# Nanobody substitutions against an Amycolatopsis polyketide cyclase family protein

## The starting design

The starting design is a 124-residue nanobody directed at a protein of the polyketide cyclase / dehydrase and lipid transport family from an unclassified Amycolatopsis. All structures and binding outcomes here are computed predictions, not measurements.

Target sequence (possibly one domain of the protein): MLAEAAGVVPRPPDEVFERLRGWLTAGGHPMRMDVDADRGFVAVQGGWWYRGEYRVTADPAGSRVEHRVVNAAEWGRWGVPLANRFFLGYREKVAAGFAGLLRELGGPE

Starting nanobody: QVQLVESGGGLVQAGGSLRLSCAASGRTFSTELLGWFRQAPGKEREFVAAILVSDGGPYYADSVKGRFTISRDNAKNTVYLQMNSLKPEDTAVYYCAAFPPILSRGGFGGKDYWGQGTQVTVSS

Predicted structure:
């Protein structure tokens, strides 16, 4: 696991989950998507190393959204010099990006 | 949207050279990693070379180090791969890929962009 983040969105879980799926498919270049709607789970996997996992569950203030980033490379090993530089500050970058996603998931219209 | 278009592939004799180009079209986007990958028939796709935007430095797979050079021209929004001393083992479809920063608008979650690929064939 390379990074994780979590937060609360003031909307019902089913609505948050559908908004999240829409956000993950936006932009017209879909990644592989694994969905288990009964568990509120969705994951997207890029063409190389990236796997982003999300879980949406009920919370007293709306929905809890959990996010994990995993290295899922099945091919193409990272060179150590590139990996050390690319993943520098990665946890902080994921946390900041996730905070932005939460604002969009909870935003009006 | 964003499209990556590779060009410059072809048939070349072993020992020869080719220069691949990757042009980004569509709206401007921020990118953290720009790279070249390749896939030979019946094999898994593999990393070839990349530019990490934050430090400007090139990174290469060991199999191409010393023979290939990656570069970019920001004014043309284009990435190049100069391939020298080509070997039959370099035969593959070469793909350009872009990996935006986590924080980029519309790019959250590590969304990546890939070109359609350009064929490179190295004959013995």

Numbering is sequential along each chain rather than by an antibody scheme.

The nanobody's CDR3 loop places Phe108 against target Trp23, Tyr54, Gly97 and Leu101, while its Gly109 and Asp112 hydrogen-bond to target Tyr50 and the Gly47 backbone, respectively. CDR1 and CDR2 lie along the target helix bearing Leu82, Arg85 and Phe86, and the framework covers target loop residues Trp48 and Trp75. Each design is made from, and compared with, the best so far, called the working design.

## Leu33Ala

Leu33Ala comes out level with the starting design in the prediction. In CDR1, leucine touches target Trp48 and Phe86, whereas alanine reaches only Phe86. The Trp48 contact appears dispensable in this pose, and the substitution is not kept.

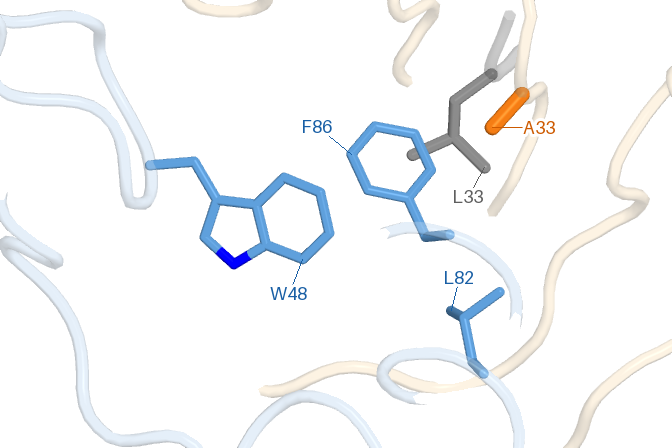
Leu33Ala near target Trp48, Leu82 and Phe86, with the old side chain in gray, the new in orange and the target in blue. Only one of the repeated predictions is pictured each time, with dashes for its possible hydrogen bonds; some don't hold up in repeat predictions, and the text doesn't count them.

## Phe108Leu/Lys111Phe

The prediction puts Phe108Leu/Lys111Phe about even with the working design, which stays unchanged. Leu108 retains target Trp23 but trades Tyr54, Gly97 and Leu101 for Leu24 and Tyr50. Phe111 adds target His29 to the Met31 contact that lysine made. These CDR3 gains and losses may offset one another.

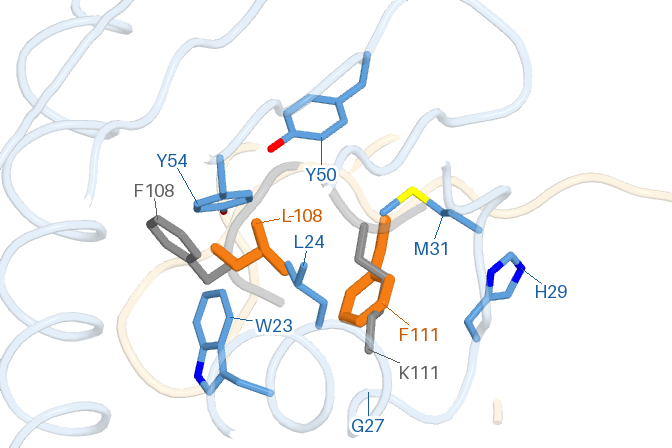
Phe108Leu/Lys111Phe with target Trp23, Leu24, His29, Met31, Tyr50 and Tyr54.

## Leu103Phe

Leu103Phe also ties in the prediction. The CDR3 leucine only grazes target Lys93 and Gly97, and the larger ring rests against both. Fuller contact with this helix brings no evident benefit, so leucine stays.

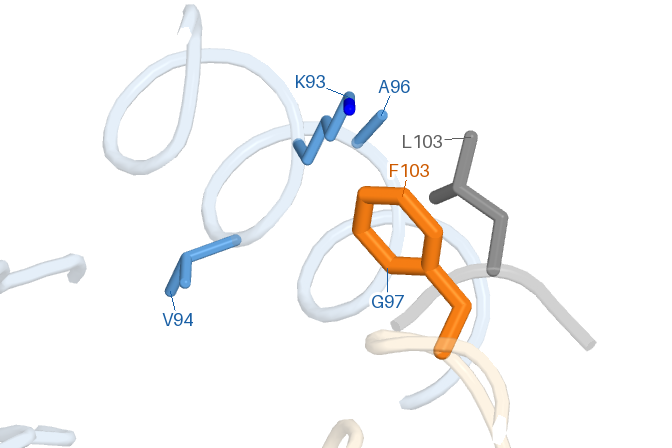
Leu103Phe beside target Lys93 and Gly97.

## Pro101Phe/Gly109Tyr

Pro101Phe/Gly109Tyr comes out ahead in the prediction and becomes the working design. Pro101 had no steady contact, whereas phenylalanine lies against target Lys93, whose long aliphatic stem can suit a ring. Tyr109 preserves glycine's backbone hydrogen bond to target Tyr50. The pose shifts, bringing binder Phe108 onto target Leu24 and Met31 and binder Glu44 into a salt bridge with target Arg77. Added nonpolar burial is a plausible cause, though neither substitution can be credited alone.

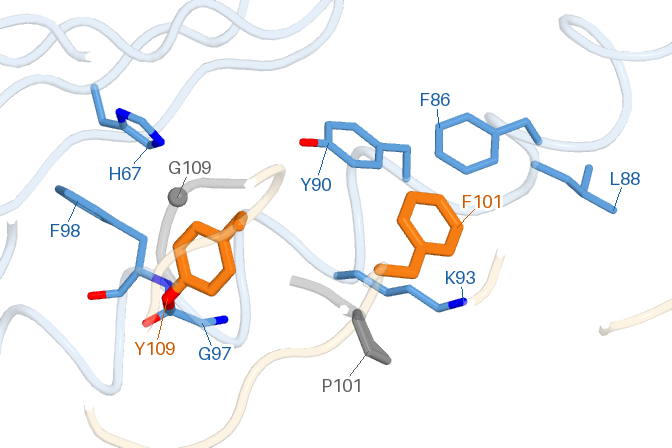
Pro101Phe/Gly109Tyr among target Phe86, Tyr90, Lys93, Gly97 and Phe98.

## Phe108Ala/Tyr109Ile

With Phe108Ala/Tyr109Ile, the design falls behind in the prediction and is dropped. Phe108 had been lodged among target Trp23, Leu24, Met31, Val44 and Tyr50, a cluster that alanine is probably too small to fill. Isoleucine's branching could also disturb the backbone bond from position 109 to target Tyr50. No reliable pose emerges to test either idea.

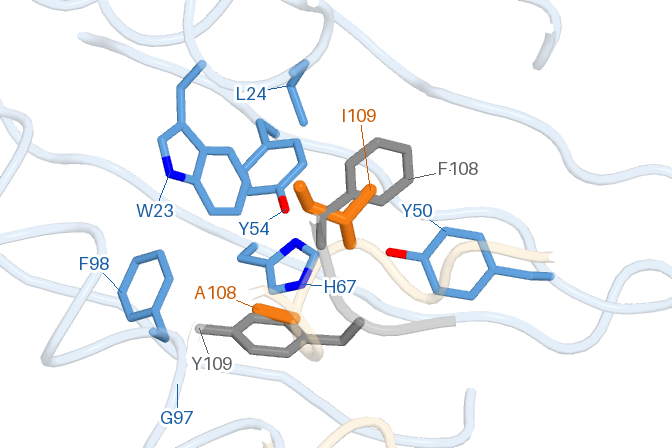
Phe108Ala/Tyr109Ile laid onto the earlier pose, near target Trp23, Leu24, Tyr50 and Tyr54.

## Leu33Thr/Asp112Leu

Leu33Thr/Asp112Leu comes out far behind in the prediction, and its placement is uncertain. In the working design, Leu33 sits on target Leu82 and Phe86, and threonine puts a polar group on that oily surface. Leucine at 112 cannot reproduce aspartate's hydrogen bond to the target Gly47 backbone. Either change could be responsible, and neither is kept.

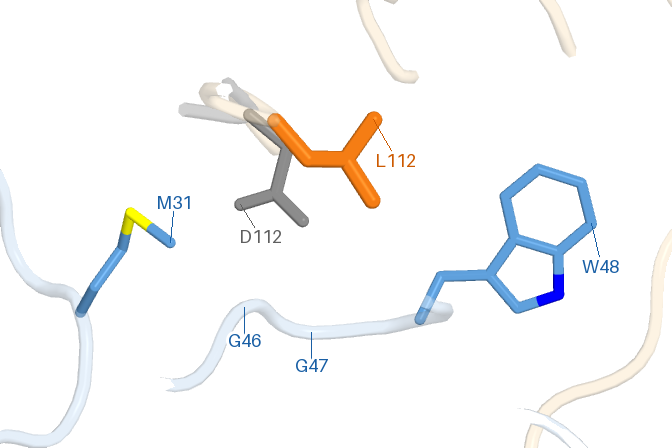
Asp112Leu laid onto the earlier pose, beside target Gly46, Gly47 and Trp48.

## Leu33Ile/Gly110Glu

The prediction places Leu33Ile/Gly110Glu behind the working design, again without a dependable pose. Isoleucine keeps the nonpolar character suited to target Leu82 and Phe86 but alters the shape. Gly110 in CDR3 only brushes target Met31, Trp49, Tyr50 and Tyr90, and glutamate may be costly among these uncharged side chains. The pair is discarded.

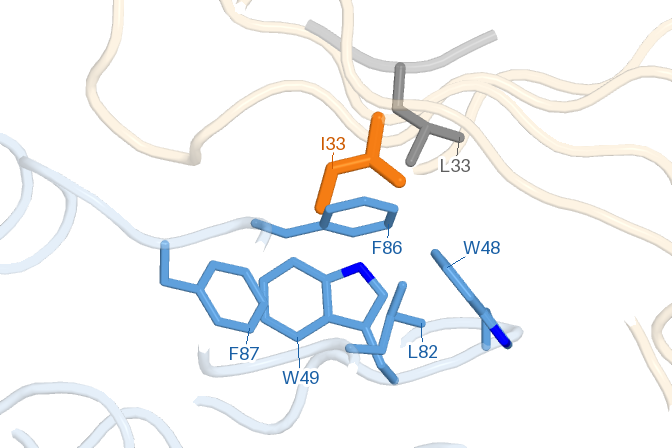
Leu33Ile near target Trp48, Leu82 and Phe86.

## Tyr59Arg/Asp112Ser

Tyr59Arg/Asp112Ser finishes far behind in the prediction and is set aside. Tyr59 in CDR2 covers target Pro81 and Leu82, and arginine would bring positive charge near target Arg85. Serine, shorter than aspartate and uncharged, may fail to hold the target Gly47 backbone. Both explanations are tentative because the pose is unresolved.

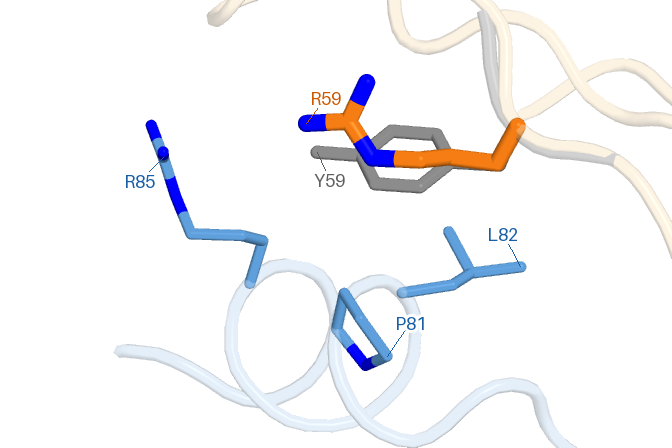
Tyr59Arg laid onto the earlier pose, with target Pro81, Leu82 and Arg85.

## Phe108Pro/Lys111Leu

Phe108Pro/Lys111Leu moves ahead in the prediction and is carried forward. The pose shifts, and position 108 leaves the target's Trp23 cluster for Tyr90, Lys93 and Val94, with a backbone hydrogen bond to Tyr90. Leu111 touches target His29 as well as Met31, a patch that plausibly suits an uncharged side chain. Binder Phe47 gains a backbone bond to target Arg77, although binder Phe101 loses target Lys93. The benefit belongs to the pair and may reflect this reseating.

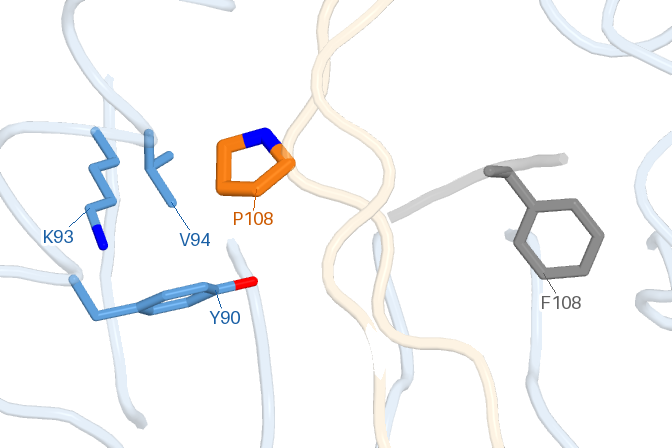
Phe108Pro with target Tyr90, Lys93 and Val94, the old binder laid onto the new pose.

## Arg105Met/Gly110Ala

For Arg105Met/Gly110Ala, the predicted result is far behind the working design, which is retained. Arg105 in CDR3 hydrogen-bonds to target Trp23 and lies against it and Ala26, while methionine scarcely reaches Trp23. Ala110 presses on target Trp49, and binder Phe47 loses its bond to target Arg77. Loss of the arginine anchor or crowding at 110 could explain the drop.

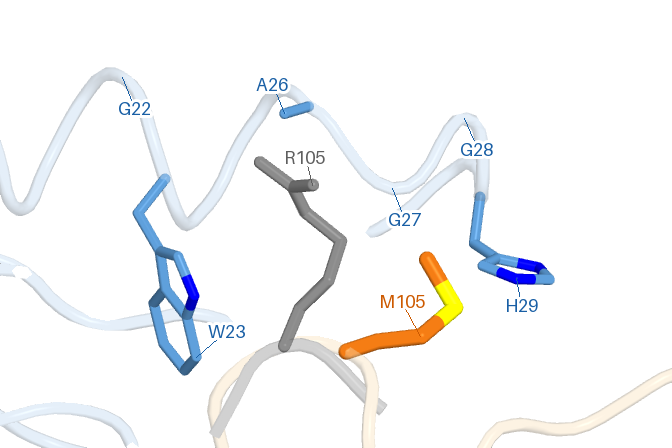
Arg105Met beside target Trp23 and Ala26.

## Gly110Ile/Leu111Ile

Gly110Ile/Leu111Ile likewise lands far behind in the prediction and is not adopted. Ile110 meets target Tyr50, which glycine only skimmed, and Ile111 keeps target Met31 but loses His29. The pose shifts, and binder Ala50 and Leu52 come away from target Leu82. Adjacent β-branched residues may restrict the shape this loop needs.

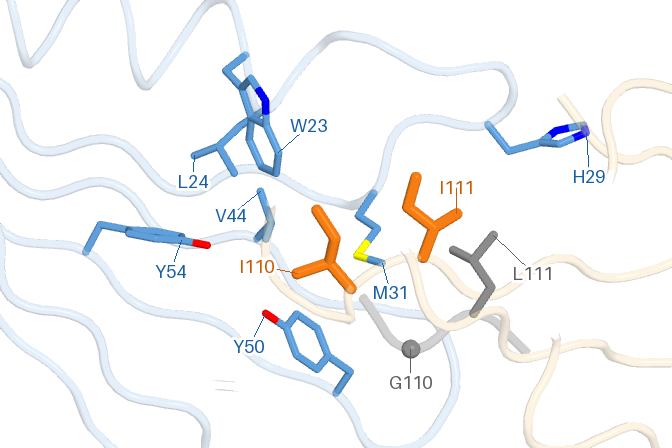
Gly110Ile/Leu111Ile with target His29, Met31 and Tyr50.

## Ala50Trp/Gly110Tyr

The prediction leaves Ala50Trp/Gly110Tyr far behind, so the working design stands. In CDR2, tryptophan contacts target Phe86 where alanine touched Leu82. Tyr110 reaches well beyond glycine, onto target Trp49, Tyr50, Phe87 and Tyr90. However, the pose shifts, and binder Glu32 and Leu33 lose target Phe86 and Leu82, respectively. The added bulk seems to displace existing contacts.

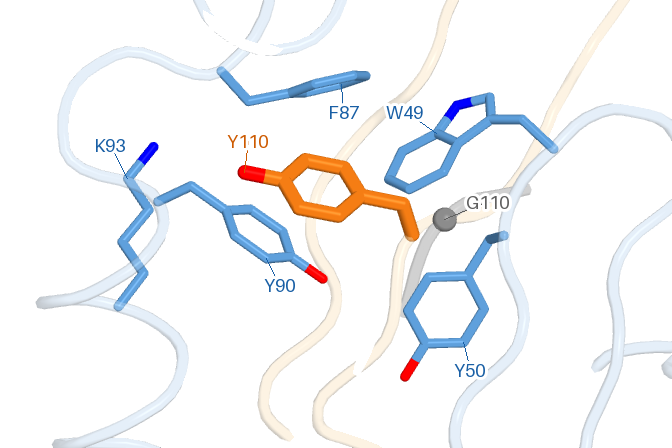
Gly110Tyr among target Trp49, Tyr50, Phe87 and Tyr90.

## Pro108Leu

Pro108Leu comes out ahead in the prediction and becomes the working design. Leucine keeps proline's contacts with target Tyr90, Lys93 and Val94, while the backbone hydrogen bond switches from target Tyr90 to Tyr50. Binder Arg105 gains a salt bridge to target Glu104, and binder Leu33 reaches target Trp78, although the bond to target Arg77 is lost. Leucine frees the backbone and restores its amide hydrogen, which may let the loop settle better.

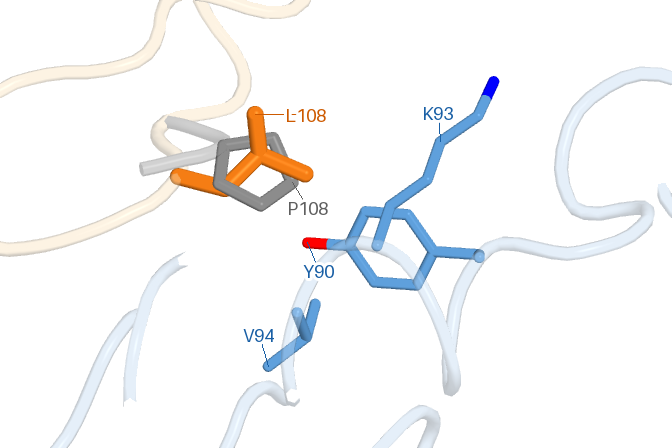
Pro108Leu against target Tyr90, Lys93 and Val94.

## Leu111Asp

Leu111Asp drops far behind in the prediction and is rejected. Aspartate still touches target His29 and Met31, but the pose shifts, separating binder Phe99 from target Trp78 and breaking the backbone bond from binder Gly106 to target Tyr54. A short, charged side chain probably pays a heavy price for shedding water beside methionine.

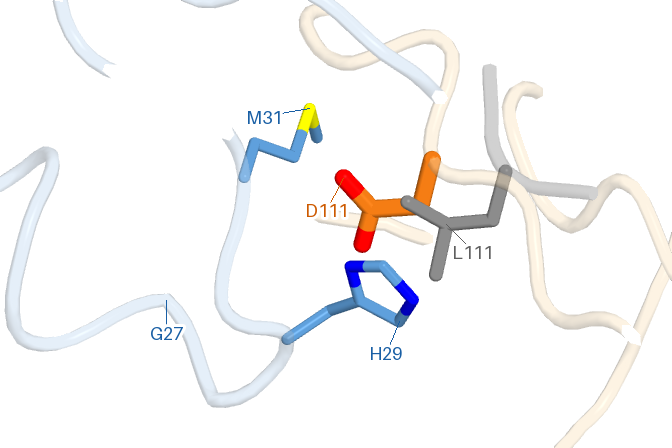
Leu111Asp next to target His29 and Met31.

## Phe99Leu

Phe99Leu comes out far behind in the prediction, with no trustworthy pose. The CDR3 phenylalanine sits among target Trp48, Trp78 and Phe86. Leucine is nonpolar too, but may lack the size and flat face needed to bridge these rings, and phenylalanine is retained.

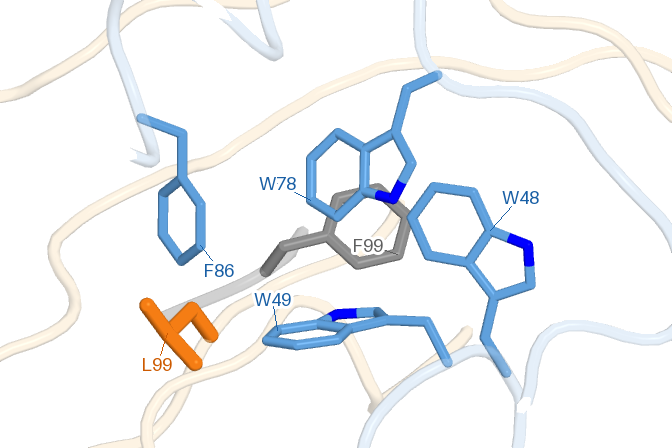
Phe99Leu among target Trp48, Trp49, Trp78 and Phe86.

## Leu103Glu

In the prediction, Leu103Glu trails far behind and is not kept. Leucine makes only glancing contact with target Gly97, and glutamate makes no steady contact, so local contacts do not explain the size of the loss. Binder Phe101 loses target Trp49 and binder Phe47 loses target Trp78, suggesting an indirect effect of the charge.

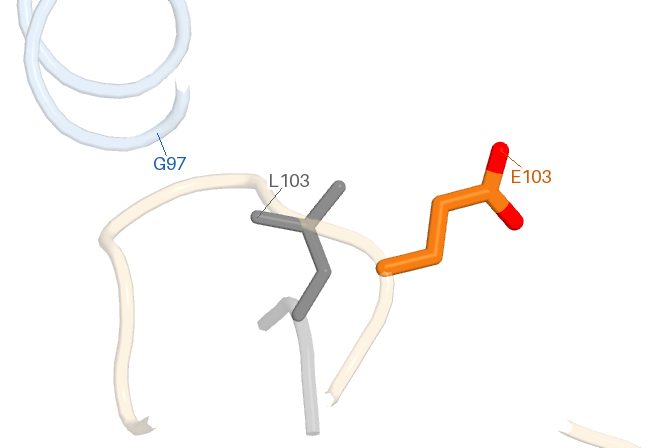
Leu103Glu near target Gly97.

## Tyr109Phe

Tyr109Phe ends far behind in the prediction, and tyrosine stays. Tyrosine touches target Leu24, His29, Met31 and Tyr50, whereas phenylalanine retains only Met31 and Tyr50. The bond from binder Gly106 to target Tyr54 also disappears. The hydroxyl is the only chemical difference and may help position the ring, although no hydrogen bond is identified for it.

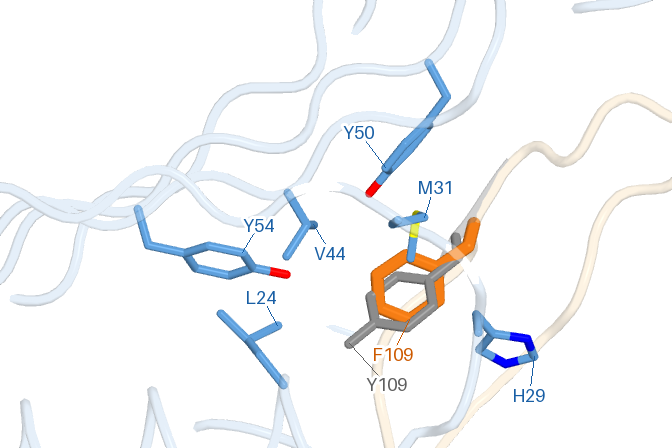
Tyr109Phe with target Leu24, His29, Met31, Tyr50 and Tyr54.

## The final design

The best design is Pro101Phe/Phe108Leu/Gly109Tyr/Lys111Leu relative to the start. It comes out far ahead of the starting design in the prediction, with a confidently modelled interface.

Final nanobody: QVQLVESGGGLVQAGGSLRLSCAASGRTFSTELLGWFRQAPGKEREFVAAILVSDGGPYYADSVKGRFTISRDNAKNTVYLQMNSLKPEDTAVYYCAAFPFILSRGGLYGLDYWGQGTQVTVSS

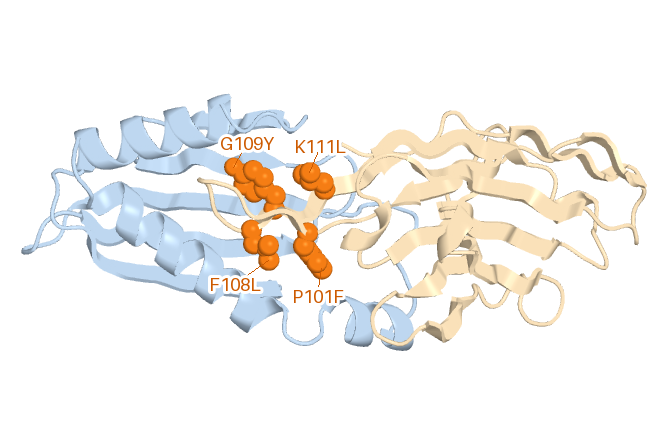
The final complex, with the target in pale blue, the nanobody in pale orange and the substituted side chains as orange spheres.

## What this target wants from a binder

The predictions favor a largely nonpolar CDR3 fitted to the target's aromatic surface. Binder Phe99 bridges target Trp48, Trp78 and Phe86, and binder Phe101 meets target Trp49, Phe86 and Tyr90. Position 108 favors leucine over proline against target Tyr90, Lys93 and Val94. Position 109 favors tyrosine over phenylalanine, and 111 favors leucine over aspartate, both beside target His29 and Met31.

Polar anchors accompany this packing: binder Arg105 pairs with target Glu104, binder Asp112 bonds to the target Gly47 and Trp48 backbone, and the binder backbone at 106 and 108 bonds to target Tyr54 and Tyr50. Outside CDR3, Leu33, Leu52 and Tyr59 cover the target helix around Leu82 and Phe86, while the framework covers target Trp48, Trp75 and Trp78.

The predictions disfavor acidic residues at binder positions 103 and 111 and leucine in place of Phe99. Every design replacing Arg105, Gly110 or Asp112 also falls behind, though always alongside another substitution, so keeping them is prudent but less firmly supported. Added bulk is not favored simply because it touches more of the target.